Student: The target is immunity protein 70 of a polymorphic toxin system. Its sequence is: MPALFLTAILGYEQPRGDKVGLMLFPGDDDVASPDVSWSYTGFSMFRKWLAQAEGFTLTEMNGFGGERQWRSVSTTLAPLLNHPDDDGPDLTPAQCAAMLPRLEAILDQRQSDDSDPVIRRRIEDVRESITVLRFCVDKDVELIFG

The starting design is a 78-residue minibinder: MKILDLDNPKDREEKVEIVAEKVKKRFEREIEDGEGGNITEKTIDEYIEFYLDRPDKDYEYTDIRKEVVERIRKKLAQ

What is the site like?

Tutor: The target offers strands bearing Met23, Phe25, Ser37 and Ser39, an acidic loop around Val31, and a helix with Arg121, Asp125 and Glu128. All the structures and binding outcomes we discuss are computed, not measured. Each candidate is compared with the reference, the best design so far.

Student: R29E in the binder: keep or toss?

Tutor: Toss; predicted binding is far worse. Arg29, on the binder's first helix, forms salt bridges with target Asp125 and Glu128. Glutamate loses both and puts a negative charge near Glu128, which probably explains why the pose shifts.

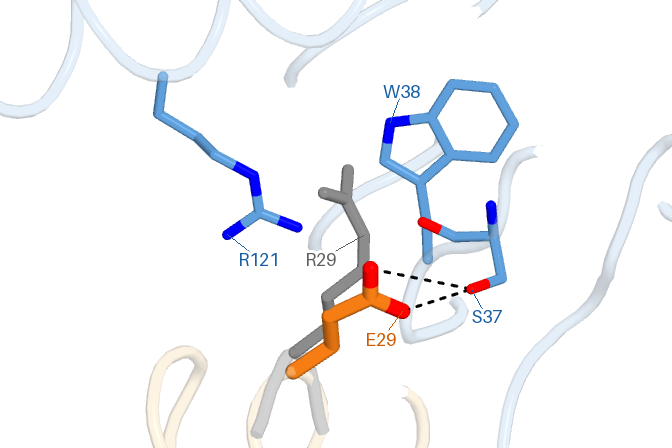
R29E near target Ser37 and Arg121, with the old binder laid onto the new pose, the old side chain gray, the new one orange and target residues blue. Here and below, any dashes link polar atoms that lie close in one sampled model; the text counts only contacts that most of the models share.

Student: What is the expected affinity change for F50L?

Tutor: A decrease. Phe50, on the binder's second helix, rests against target Met23 and Phe25. Leucine only grazes target Lys19, so it seems too small to replace the ring on that hydrophobic patch.

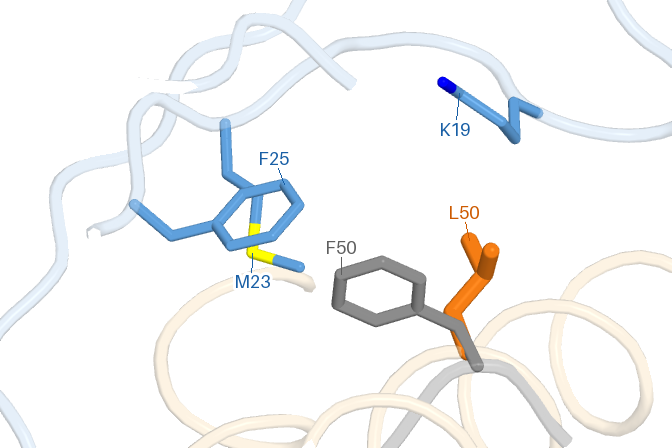
F50L beside target Lys19, Met23 and Phe25.

Student: Does E46L+Y47F+K57P make it bind better?

Tutor: No, predicted binding stays about the same, and the reference stands. On the second helix, Leu46 gives up a hydrogen bond to target Asp18's backbone but also removes a like charge near it. Phe47 touches target Val20 but lacks the hydroxyl for bonding to the Val20 and Gly21 backbone. Binder position 57 has no steady contact either way. Gains and losses may cancel.

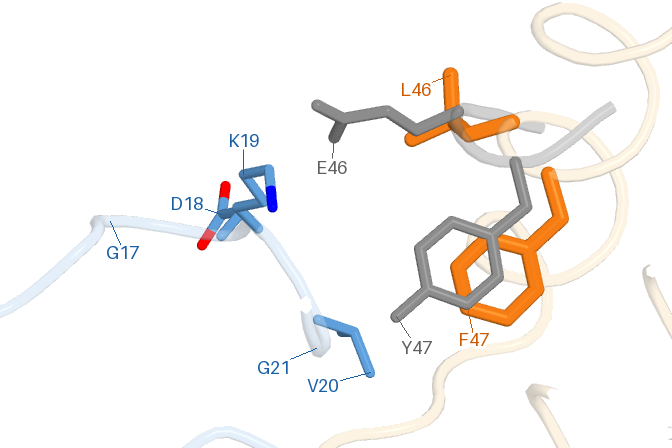
Y47F and E46L along target Asp18, Lys19, Val20 and Gly21.

Student: T43S: keep or toss, binding-wise?

Tutor: Toss; modelled binding worsens. Thr43, on the binder's second helix, hydrogen-bonds to target Asp18's backbone, whereas serine just brushes target Val20. Binder Glu46 and Tyr47 lose hydrogen bonds too, so threonine's methyl may help position this stretch.

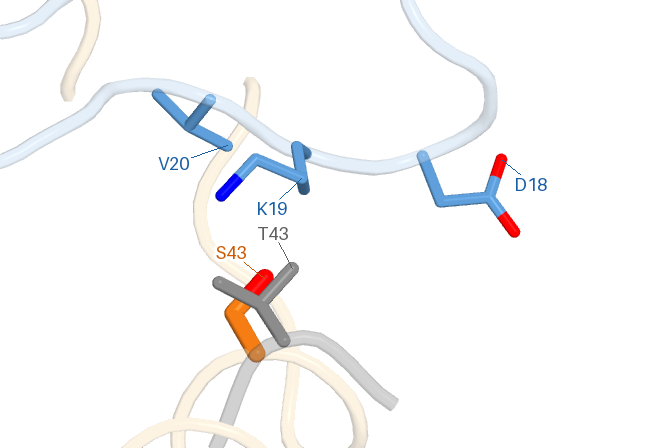
T43S near target Asp18, Lys19 and Val20.

Student: How is affinity expected to change with E35N?

Tutor: It falls. Glu35, in a binder loop, touches target Val20 and Ser39 and hydrogen-bonds to Thr41. Asparagine keeps only the Ser39 contact, perhaps for lack of reach.

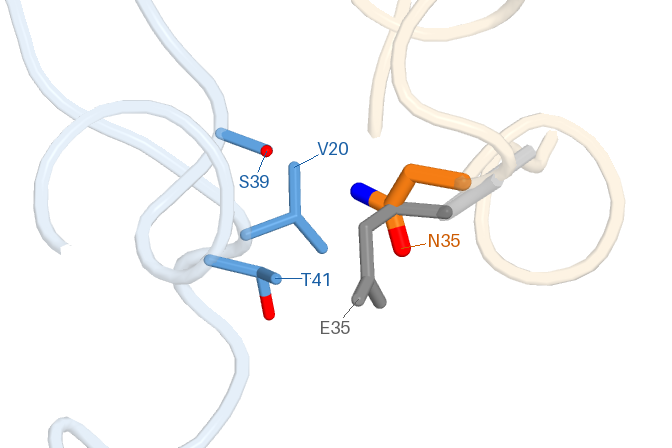
E35N with target Val20, Ser39 and Thr41.

Student: Quick question: does R26E improve binding?

Tutor: No, it is predicted to bind far worse. The binder's first-helix Arg26 lies against target Met23, near the like charge of Lys19. Reversing the charge might seem helpful, but the candidate cannot be placed reliably, so there are no new contacts to read. Another acid may simply suit this largely acidic site poorly.

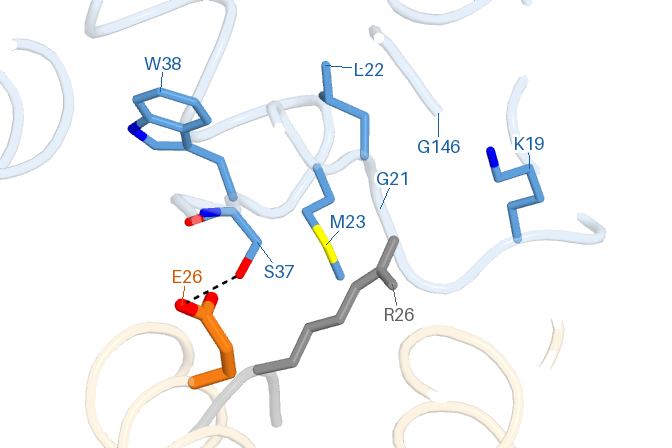
R26E amid target Lys19, Met23 and Ser37.

Student: Keep or toss R29K+E30M+T43Y?

Tutor: Toss; computed binding worsens. Lys29 preserves arginine's contacts. Its first-helix neighbour Met30 loses glutamate's hold on target Val20, Gly21 and Ser39, and Tyr43 trades the bond to target Asp18 for contact with Val20. Binder Asp33 also lets go of target Ser39. These losses may matter, but no swap can be blamed alone.

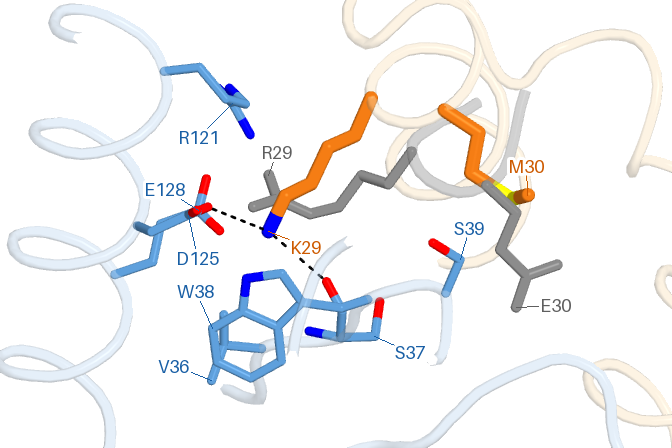
R29K and E30M with target Ser37, Ser39, Arg121, Asp125 and Glu128.

Student: What is the expected affinity change for M1S+R26S+E30L?

Tutor: An increase, so all three swaps enter the reference. Ser26 hydrogen-bonds to target Ser37 and removes the positive charge near Lys19. Leu30 loses the bond to target Gly21's backbone but still covers Val20 and Ser39, and a nonpolar side chain plausibly suits that valine. At the binder's tip, Ser1 only skims target Asp30, where methionine packed. Binder Arg54 also gains contact with target Phe25. The credit belongs to the set.

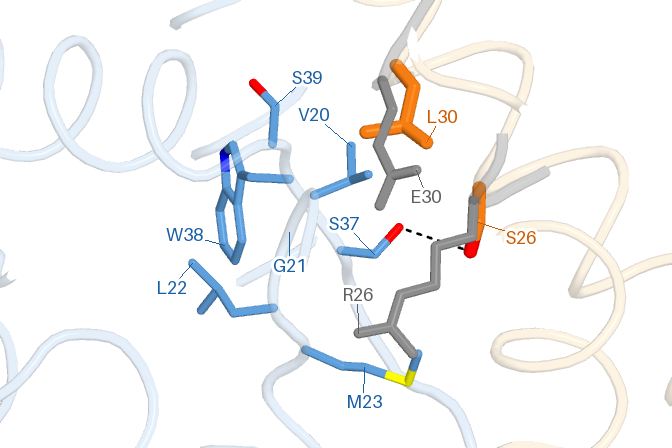
E30L and R26S facing target Val20, Met23, Ser37 and Ser39.

Student: Does adding S1L+E32W+T43W strengthen binding?

Tutor: No, it weakens in the prediction. On the first helix, Trp32 lies against target Arg121 and Glu124 but forfeits glutamate's salt bridge to Arg121. Trp43 makes fuller contact with target Val20, while Leu1, like serine, hardly reaches target Asp30. Binder Lys22 and Arg54 lose contacts too. Apparently the added bulk does not repay those losses.

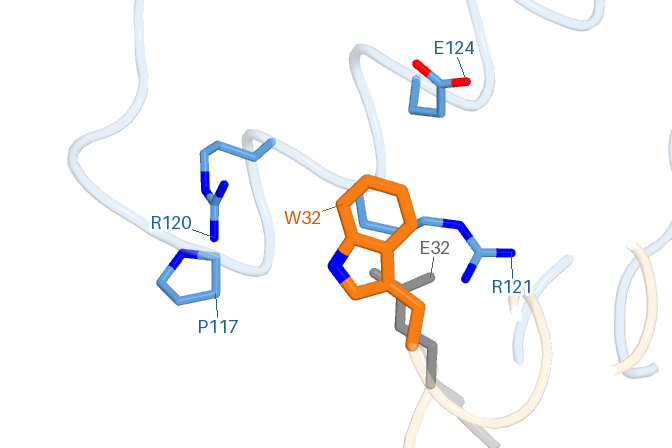
E32W beside target Arg121 and Glu124.

Student: Y51K: keep or toss?

Tutor: Toss; predicted binding drops. The binder's second-helix Tyr51 spans target Met23 and Val31. Lysine keeps Met23 and gains a salt bridge to target Asp35 and a hydrogen bond to Ser37, but it leaves Val31 and the pose moves. The ring's packing may be worth more than those polar links.

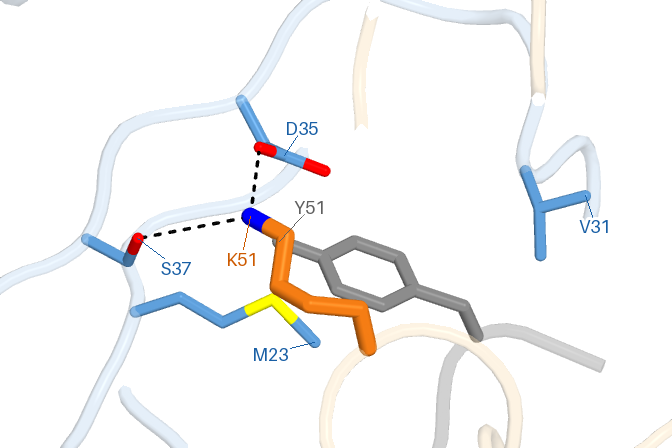
Y51K among target Met23, Val31, Asp35 and Ser37.

Student: What affinity change is expected from F50L on this reference?

Tutor: A large decrease. Phenylalanine covers target Met23 and Phe25, while leucine reaches only Met23, and binder Tyr51 slips off target Val31. Both backgrounds suggest that the patch needs the ring's breadth.

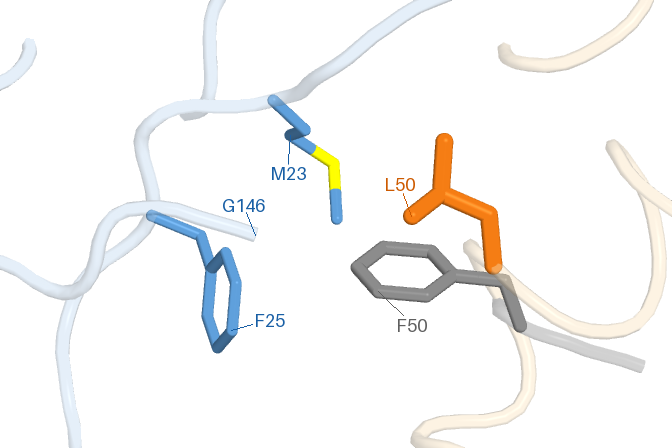
F50L with target Met23, Phe25 and Gly146.

Student: Does I18W+R29A+E35M bind any better?

Tutor: No, the prediction is far worse. In the reference, the binder's first-helix Ile18 touches target Val31 and Ala32, its Arg29 pairs with target Glu124 and Asp125, and its Glu35 meets target Ser39. The candidate has no trustworthy pose. Alanine cannot form salt bridges and tryptophan may crowd the loop, but their effects cannot be separated.

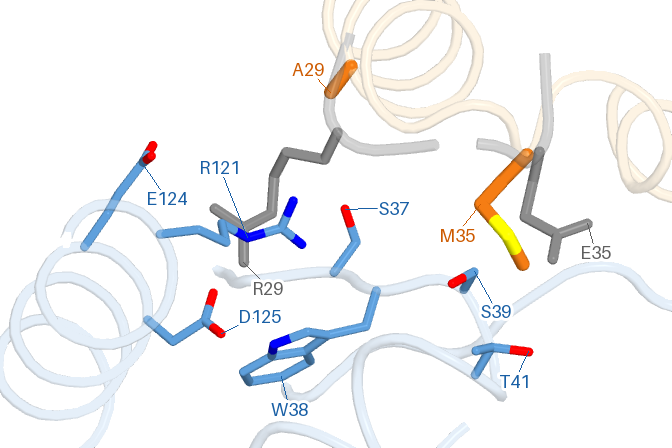
R29A and E35M laid onto the earlier design's pose, near target Ser39, Arg121, Glu124 and Asp125.

Student: Is P55A one to keep or toss?

Tutor: Keep; predicted binding improves, and this becomes the reference. The binder's second-helix Pro55 sits against target Asp29 and Asp30, while alanine scarcely meets Asp29. Binder Val19 gains contact with target Val31, and binder Arg54 loses a bond to target Asp30. The contacts do not clearly explain the gain; alanine may simply suit the helix better.

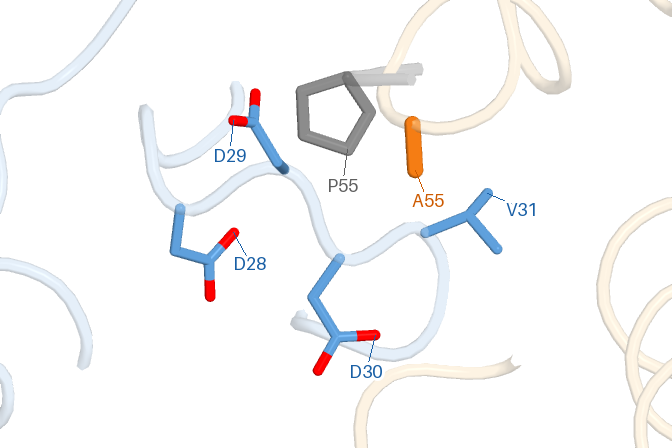
P55A beside target Asp29, Asp30 and Val31.

Student: What is K66E expected to do to affinity?

Tutor: Lower it. Neither side chain at this third-helix position makes steady contact with the target. Binder Val19 loses target Val31 and binder Arg29 loses contacts with target Arg121, so the effect looks indirect, and its cause is unclear.

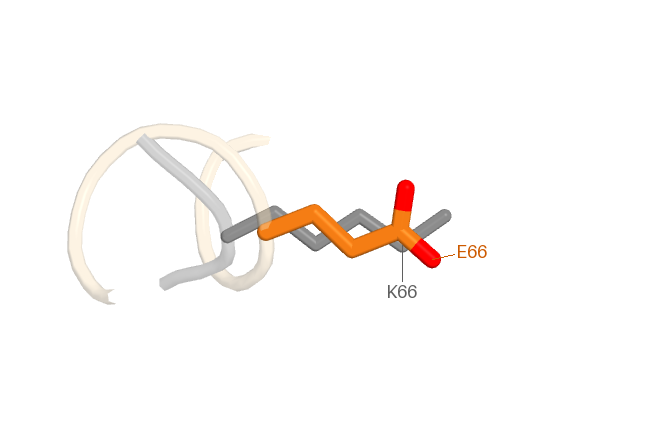
K66E, with no target residue close enough to draw.

Student: Does K22R make it bind better?

Tutor: No, modelled binding is far worse. The binder's first-helix Lys22 hydrogen-bonds to the backbone of target Val31 and Ser33, and both packs and pairs with Asp35. Arginine loses that packing but keeps the polar links and adds one to target Ala32. The contacts do not account for so large a drop, though lysine's compact tip may fit this loop better.

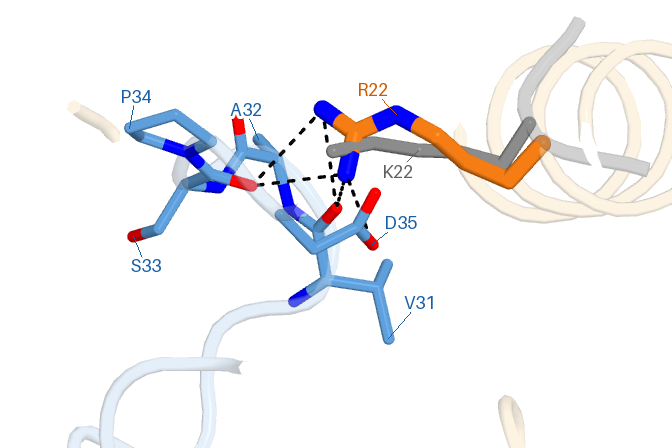
K22R against target Val31, Ala32, Ser33 and Asp35.

Student: V19L+K22R+D33Y: keep or toss?

Tutor: Toss; computed binding worsens greatly. On the reference's first helix, Val19 touches target Val31, Lys22 holds the same loop, and Asp33 hydrogen-bonds to target Ser39 and pairs with target Arg121. No dependable pose emerges for the candidate. K22R is already unfavorable alone, so the other swaps' shares are unknown.

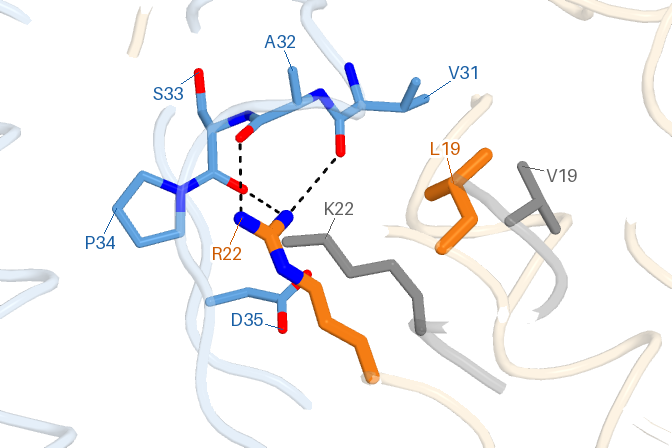
K22R and V19L near target Val31, Ser33 and Asp35.

Student: Which design comes out best?

Tutor: The one carrying M1S+R26S+E30L+P55A. It is predicted to bind far better than the start, with a confidently modelled interface: SKILDLDNPKDREEKVEIVAEKVKKSFERLIEDGEGGNITEKTIDEYIEFYLDRADKDYEYTDIRKEVVERIRKKLAQ

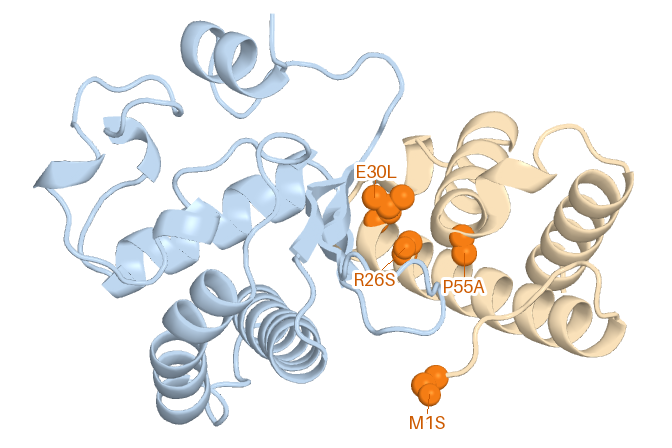
The final complex, with the target pale blue, the binder pale orange and side chains that differ from the start as orange spheres.

Student: So what does this target want from a binder?

Tutor: The predictions favor hydrophobic packing flanked by well-placed charges. On the binder's second helix, they favor aromatic Phe50 and Tyr51 over target Met23, Phe25 and Val31, with first-helix Ile18 and Val19 also meeting that valine. They favor lysine at binder position 22 for the target's Asp35 loop, and a positive Arg29 for the acids on the target's helix. The best model also keeps acidic binder Glu32 and Asp33 facing target Arg121, and Glu35 by target Ser39.

Small, polar Ser26 and nonpolar Leu30 are favored in the binder as part of a set, and Ala55 on its own. The predictions argue against glutamate at binder positions 26, 29 or 66, shortening Thr43 or Glu35, and giving up the rings at 50 or 51. Even a conservative swap such as K22R can cost much predicted affinity while appearing to add a hydrogen bond.